Engineer: The target is L-rhamnose mutarotase: MKRKAFLIESKPGLSEEYKKRHNPIWPELKQELKKHGVCNYSIFLHENSESLFGYFEVEDEALFEKLGESEVMQQWWGYMTEVLVCESDQSLKAKEEMLSEVFHLD

The starting binder is a nanobody: EVQLVESGGGLVQPGGSLTLSCAASGFTLSSYAMAWYRQAPGKKRELVAGITKRGGAFYMDSVKGRFTISRDNAKNSVYLQMNSLRAEDTAVYYCATIEFKVSLSGGSGEVDLWGQGTLVTVSS

In silico complex, binder last:
Amino acid sequence: MKRKAFLIESKPGLSEEYKKRHNPIWPELKQELKKHGVCNYSIFLHENSESLFGYFEVEDEALFEKLGESEVMQQWWGYMTEVLVCESDQSLKAKEEMLSEVFHLD
Amino acid sequence: EVQLVESGGGLVQPGGSLTLSCAASGFTLSSYAMAWYRQAPGKKRELVAGITKRGGAFYMDSVKGRFTISRDNAKNSVYLQMNSLRAEDTAVYYCATIEFKVSLSGGSGEVDLWGQGTLVTVSS
Repeated sequence: MKRKAFLIESKPGLSEEYKKRHNPIWPELKQELKKHGVCNYSIFLHENSESLFGYFEVEDEALFEKLGESEVMQQWWGYMTEVLVCESDQSLKAKEEMLSEVFHLD
Repeated sequence: EVQLVESGGGLVQPGGSLTLSCAASGFTLSSYAMAWYRQAPGKKRELVAGITKRGGAFYMDSVKGRFTISRDNAKNSVYLQMNSLRAEDTAVYYCATIEFKVSLSGGSGEVDLWGQGTLVTVSS
């Protein structure tokens, strides 16, 4: 089991919509994430900056990497570009920073 | 030579309809996700709609319910059906190939290839 964390930003004023789109998450997306070994997935909002901290665990990194070919995952990524700060106006890729683990307690 | 060529643009009245086409040459579209972008005068280019390799569509809120993206892999083409057109839909429309990479943070597509664009003008 590998622990992973990321930092992203919602667009100004759109963190509420970001939350709404995850609550509930699409049932088909939930199944795809579980199928690819994603578990213990939580996303936290720092409201002052509209930064979003995500934590998740993966059982198998090779299986996780196959999410890139998932049809429903690609639809989700396109759908979410409206509310996220992306690398450019012409990108569907969120401006994402993967974070280093500095402490863990079982 | 690989390229994407858009067609079907023109002048249309508000409330009207147009169908845009995007034909690929030099490569096979069936291996790619595709998207339509648009750029209005004085504005940045923006995503309009996208379609996965197997036909799953996604739309920006500004066009949802009015526009439909589709693909015909046998004709190596992607289409954008635009209904109930408004003045704010006036733009140059571009098709593009999209490559997705794994990410859970949301949004994970990069444009690999752009078409040359086709102008849509919505005016009385």

How does it sit?

Analyst: Every structure and binding change here is computed rather than measured. Numbering runs sequentially along each chain, with no antibody scheme.

In the binder's CDR3 loop, Phe100 rests on target Gln74, Trp77 and Leu92, Leu104 reaches a largely aromatic patch, and residues 107 to 109 hydrogen-bond to the target's backbone. CDR2 meets the helix around target Glu71 and Gln75, while the framework touches target Glu82, Asp89 and Gln90.

Engineer: What happens to the binder with tyrosine in place of Ser103 and alanine in place of Gly107?

Analyst: The calculation is indifferent, so the start remains the running best. Tyr103 lies against target Lys93 and Ala107 against Trp77, but the old hydrogen bonds to target Trp77, Ala94 and Glu96 go. The new packing may offset that loss.

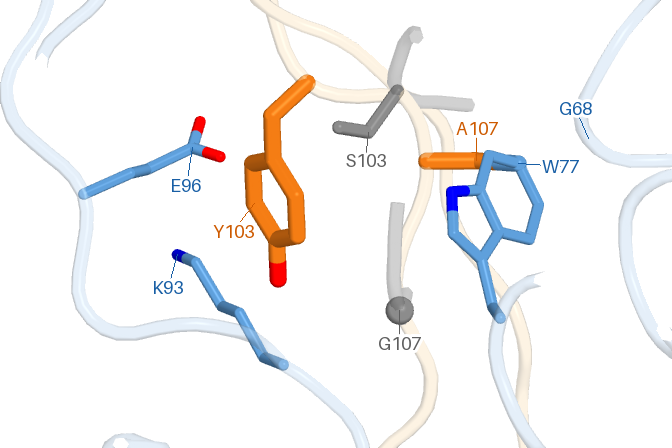
Tyr103 and Ala107 near target Trp77, Lys93 and Glu96, with old side chains gray, new ones orange and target residues blue. Only one of the repeated predictions is pictured each time, with dashes for its possible hydrogen bonds; the text follows the consensus of the predictions, so the two can differ.

Engineer: And glycine in place of Ser105?

Analyst: Predicted binding hardly moves. Packing against target Phe6 and Ile8 disappears, but glycine's backbone bonds to target Glu96, perhaps standing in for the hydroxyl. The edit is not kept.

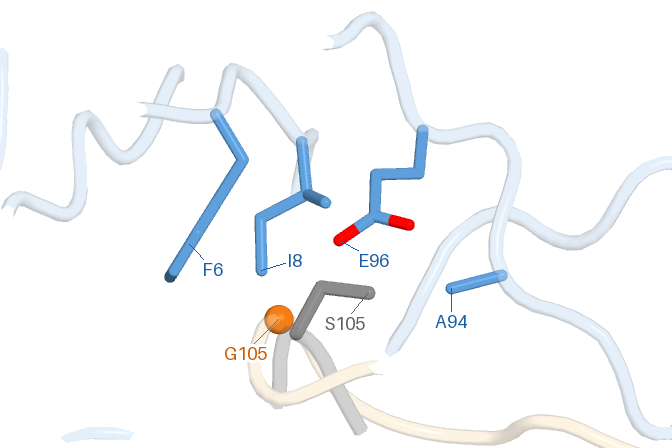
Glycine in place of Ser105, beside target Phe6, Ile8 and Glu96.

Engineer: Leucine in place of Phe100, with threonine in place of Gly106?

Analyst: The calculation strongly disfavors the pair and yields no reliable pose. Losing the ring against target Trp77 could matter, as could restricting a flexible glycine, but there are no contacts to decide it.

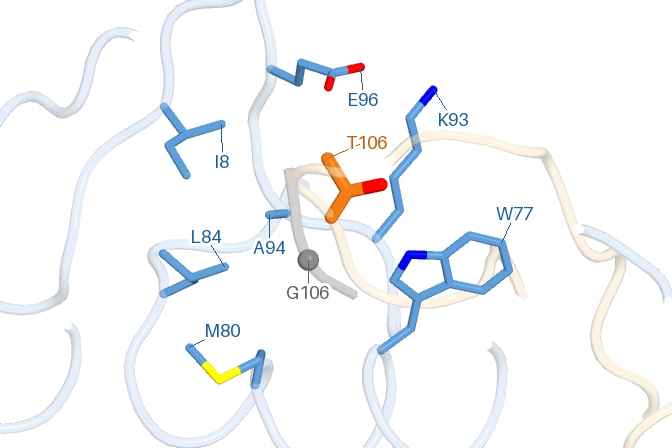
Threonine in place of Gly106, with target Trp77, Met80 and Leu84.

Engineer: What about histidine in place of Phe58 and phenylalanine in place of Leu104?

Analyst: This variant is heavily disfavored, and its placement is uncertain. Histidine is more polar than the ring that covered target Gly78 and Leu92, and phenylalanine may not fit leucine's spot by target Tyr41 and Phe56. Either could be responsible.

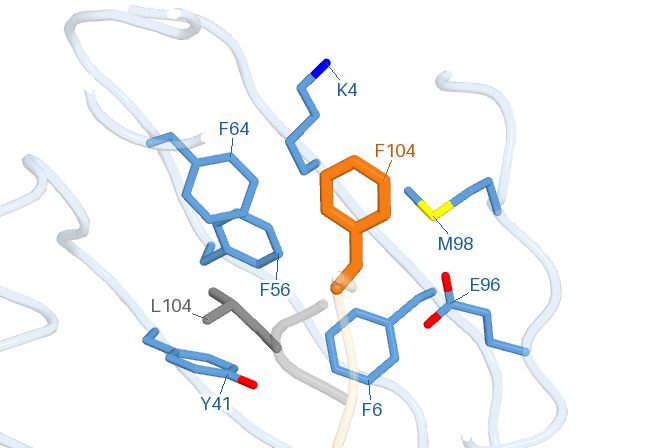
Phenylalanine in place of Leu104, with target Tyr41, Phe56 and Phe64.

Engineer: Tyrosine in place of Val102, plus alanine in place of Glu110?

Analyst: The calculation disfavors it. Valine's packing against target Phe64, Glu65 and Leu67 is lost, and neither new residue finds a lasting partner. Removing a negative charge near target Glu87 apparently does not compensate.

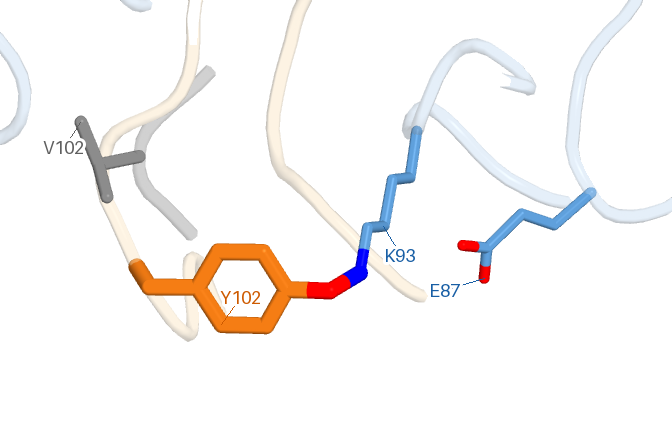
Tyrosine in place of Val102, shown with target Glu87 and Lys93.

Engineer: How about leucine in place of Lys101 and tyrosine in place of Ser108?

Analyst: It is disfavored by a wide margin. Lys101 only grazed target Trp77, whereas Ser108 sat against it and bonded to target Leu92's backbone. Crowding at 108 is plausible, though no dependable pose confirms it.

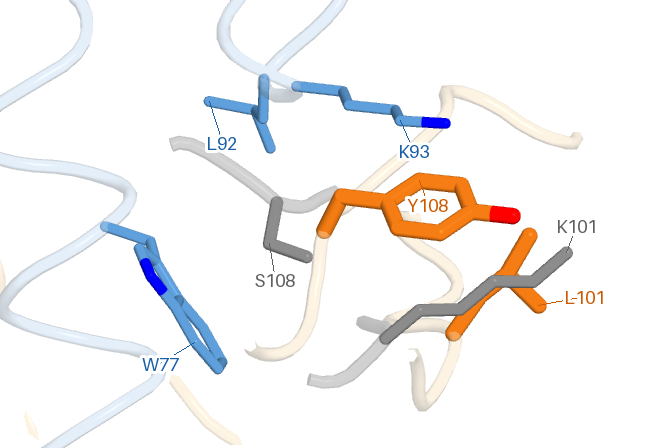
The edits to Leu101 and Tyr108, with target Trp77, Leu92 and Lys93.

Engineer: Lysine in place of Gly56, with tryptophan in place of Ser108?

Analyst: That is strongly disfavored too, and the complex cannot be modelled with confidence. Gly56 lay at the fringe of target Glu71 and Gln75. Both edits add bulk, and this variant cannot separate their effects.

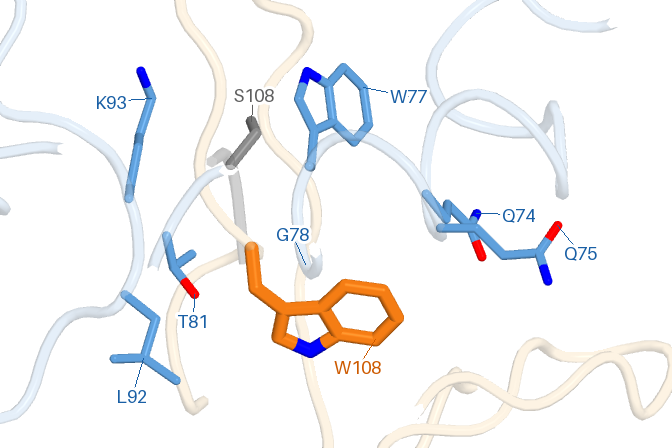
Tryptophan in place of Ser108, with target Gln74, Trp77 and Leu92.

Engineer: And serine in place of Gly106 with isoleucine in place of Gly109?

Analyst: The calculation disfavors them, leaving the pose unsettled. Gly106 brushed target Trp77 and Met80, and Gly109 paired with the backbone of target Leu92 and Lys93. The loop may need backbone angles that glycine adopts most easily.

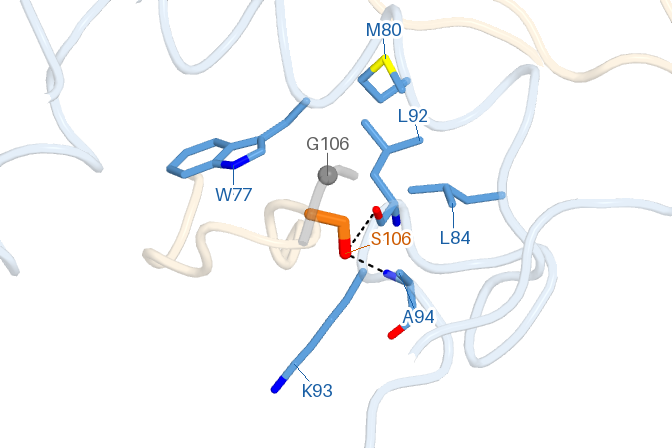
Serine in place of Gly106, with target Trp77, Met80 and Ala94.

Engineer: What does tryptophan in place of Gly109 do alone?

Analyst: It is sharply disfavored. No trustworthy pose emerges, but a large side chain here presumably obstructs the close approach to the target's backbone.

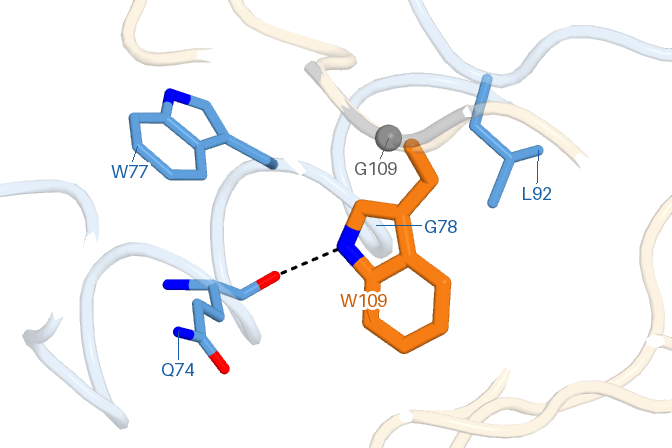
Tryptophan in place of Gly109, with target Trp77 and Leu92.

Engineer: And tryptophan in place of Ser108 by itself?

Analyst: It is disfavored, though less than when paired with Lys56. Trp108 spreads over target Gln74, Trp77, Gly78 and Leu92, while binder Phe58 and Phe100 lose their hold on that leucine. It seems to gain contacts at its neighbors' expense. The start is still the running best.

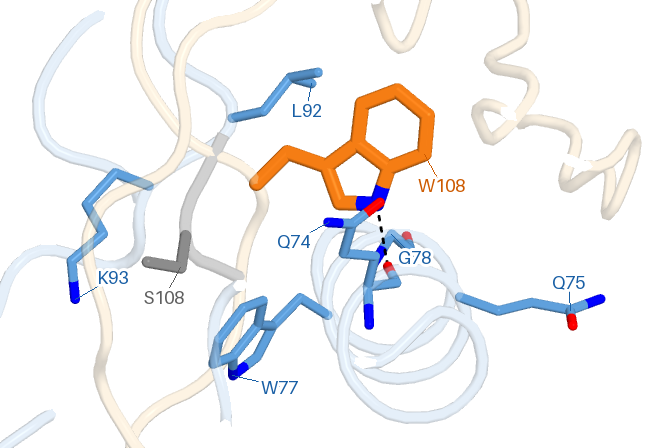
Tryptophan in place of Ser108, among target Gln74, Trp77, Gly78 and Leu92.

Engineer: Tyrosine in place of Leu104, with valine in place of Gly107?

Analyst: The calculation strongly favors this variant, which becomes the running best. Leu104 touched target Val38, Tyr41, Phe56 and Phe64, whereas Tyr104 lies against target Lys4, Phe6 and Met98, its backbone bonding to Glu96. Val107 gives up glycine's bond to target Ala94 but packs against Met73 and Trp77, retaining a backbone bond to the latter. Better coverage of nonpolar surface probably helps, though neither edit can be credited alone.

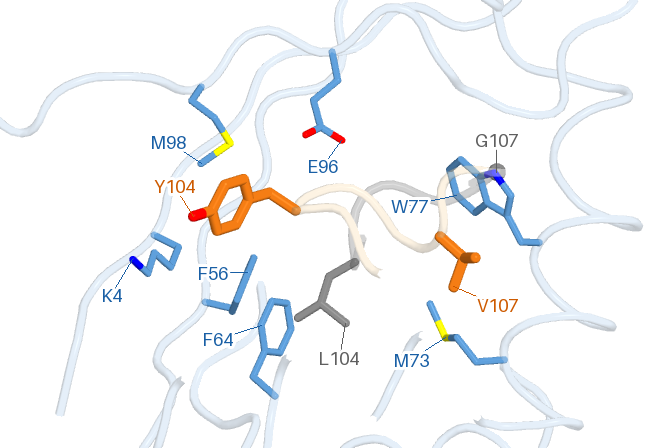
The edits to Tyr104 and Val107, with target Lys4, Met73, Trp77 and Met98.

Engineer: On that design, what about glutamine in place of Thr52 and methionine in place of Val111?

Analyst: The pair is disfavored and dropped. Gln52 extends threonine's hydrogen bonding from target Glu71 to Gln74 and Gln75, and Met111 reaches target Leu92. However, binder Tyr37 loses its bond to target Gln90 and binder Leu47 leaves target Leu92, framework losses that may outweigh the gains.

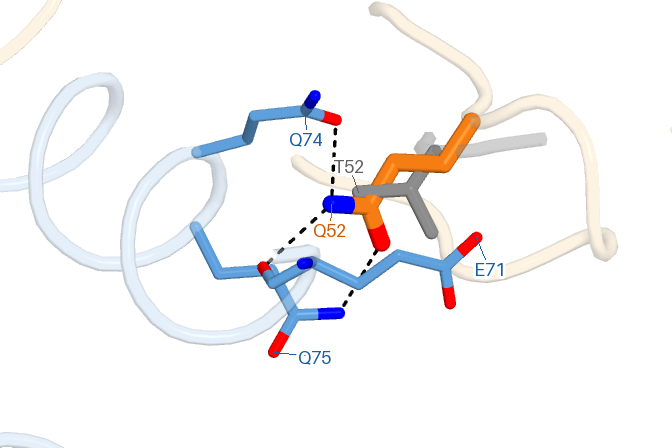
Glutamine in place of Thr52, beside target Glu71, Gln74 and Gln75.

Engineer: Tryptophan in place of Phe100?

Analyst: It comes out about level, so phenylalanine stays. The indole keeps target Gln74 and Leu92, adds a hydrogen bond to that glutamine and touches target Trp77. The contacts do not explain the lack of benefit.

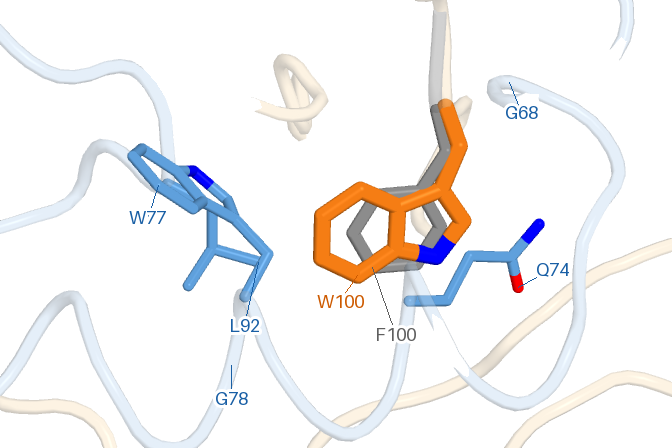
Tryptophan in place of Phe100, with target Gln74, Trp77 and Leu92.

Engineer: Alanine in place of Val102?

Analyst: The calculation favors it, and Ala102 joins Tyr104 and Val107 in the running best. It lets go of target Leu67 but still meets Phe64 and Glu65, while binder Thr52 gains contact with target Gln74. A lone methyl may let the loop settle more comfortably against this helix.

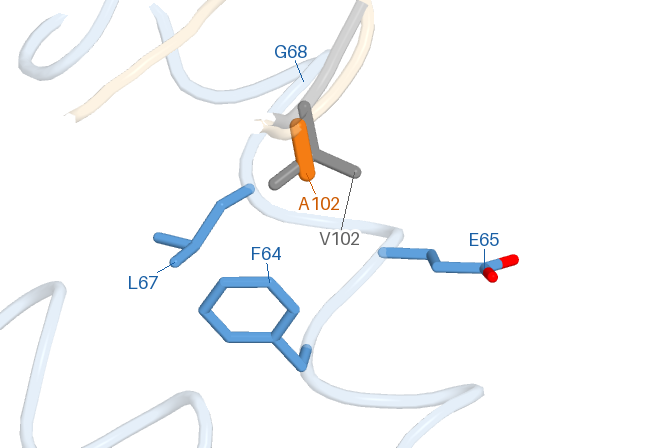
Alanine in place of Val102, near target Phe64, Glu65 and Leu67.

Engineer: With Ala102 present, how does tryptophan in place of Phe100 fare?

Analyst: Now it is disfavored. Tryptophan makes the same contacts as before, but binder Ala102 loses target Phe64. Perhaps the larger ring shifts the loop in a way that valine could bridge and alanine cannot.

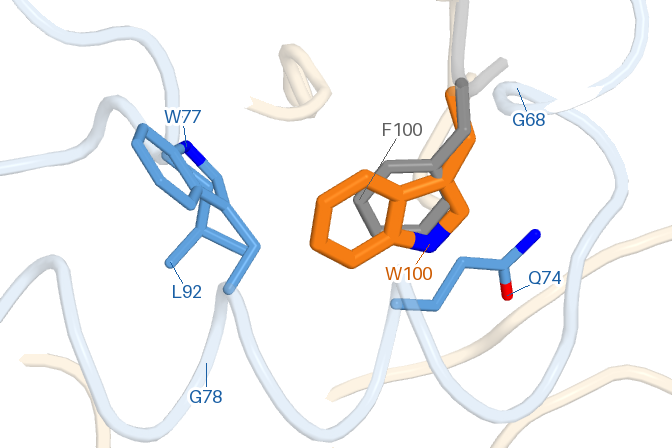
Tryptophan in place of Phe100, beside target Gly68, Gln74 and Trp77.

Engineer: Valine in place of Lys53, and threonine in place of Ser105?

Analyst: The calculation disfavors this strongly. Position 53 loses its backbone bond to target Glu71. Thr105 keeps target Phe6, trades Ile8 for Trp77 and loses its backbone bond to target Glu96, which also loses its bond from binder Ser103. Disturbed bonding at either glutamate could be the cause.

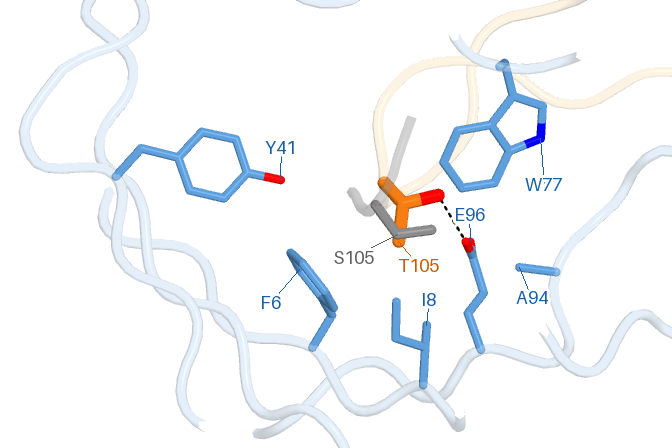
Threonine in place of Ser105, with target Phe6, Ile8, Trp77 and Glu96.

Engineer: Serine in place of Arg54, with tyrosine in place of Phe100?

Analyst: This variant is disfavored. Ser54 hydrogen-bonds to target Glu71 but lacks arginine's packing there. Tyr100 touches target Gln74 and Leu92 as phenylalanine did, while binder Phe58 slips off that leucine. Reduced packing is a possible reason.

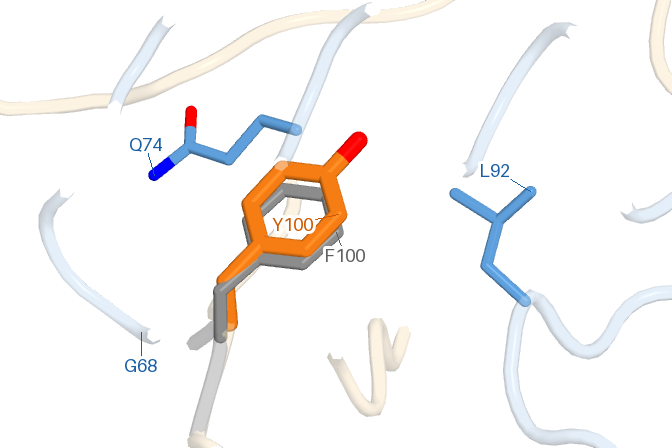
Tyrosine in place of Phe100, near target Gln74 and Leu92.

Engineer: Phenylalanine in place of Tyr104, and glycine in place of Ser105?

Analyst: Together they are heavily disfavored. Phe104 keeps target Phe6 and Met98 but loses Lys4 and Phe56, both touched by tyrosine in the running best. Neither position now bonds to target Glu96. Gly105 was neutral beside Leu104, which points toward tyrosine's hydroxyl, but the serine may matter more in this loop.

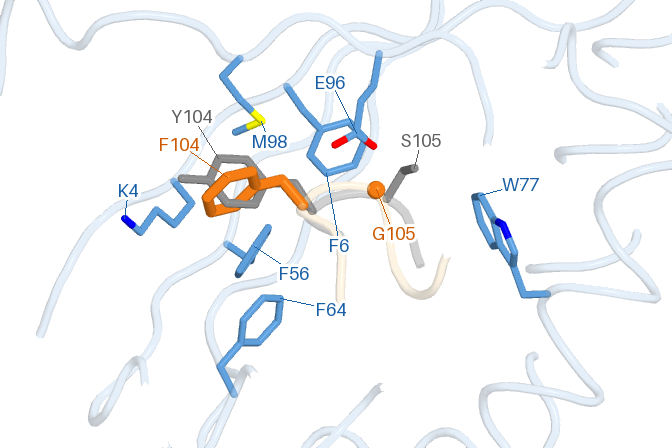
The edits to Phe104 and Gly105, with target Lys4, Phe6, Glu96 and Met98.

Engineer: Which design is best overall?

Analyst: The one with alanine in place of Val102, tyrosine in place of Leu104 and valine in place of Gly107. The calculation strongly favors it over the start and models its interface confidently: EVQLVESGGGLVQPGGSLTLSCAASGFTLSSYAMAWYRQAPGKKRELVAGITKRGGAFYMDSVKGRFTISRDNAKNSVYLQMNSLRAEDTAVYYCATIEFKASYSGVSGEVDLWGQGTLVTVSS

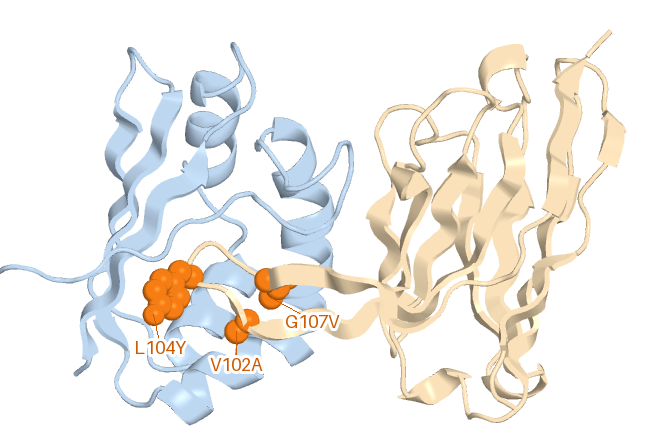
The final complex, target pale blue and binder pale orange, with side chains that differ from the start as orange spheres.

Engineer: What does this target want from a binder?

Analyst: The predictions favor a CDR3 with small alanine at 102 against target Phe64, and tyrosine at 104 together with valine at 107, covering target Phe6, Met98, Met73 and Trp77. Serines at 103 and 105 bond to target Glu96, CDR2 residues 52 to 54 hold target Glu71, and phenylalanines at 58 and 100 cover target Leu92.

They disfavor bulk at binder positions 108 and 109, and tryptophan at 100 once Ala102 is present. Replacing binder Gly106 also fares poorly, though it is only seen alongside other edits. Added contacts are no guarantee of better predicted binding, especially when neighboring residues lose theirs.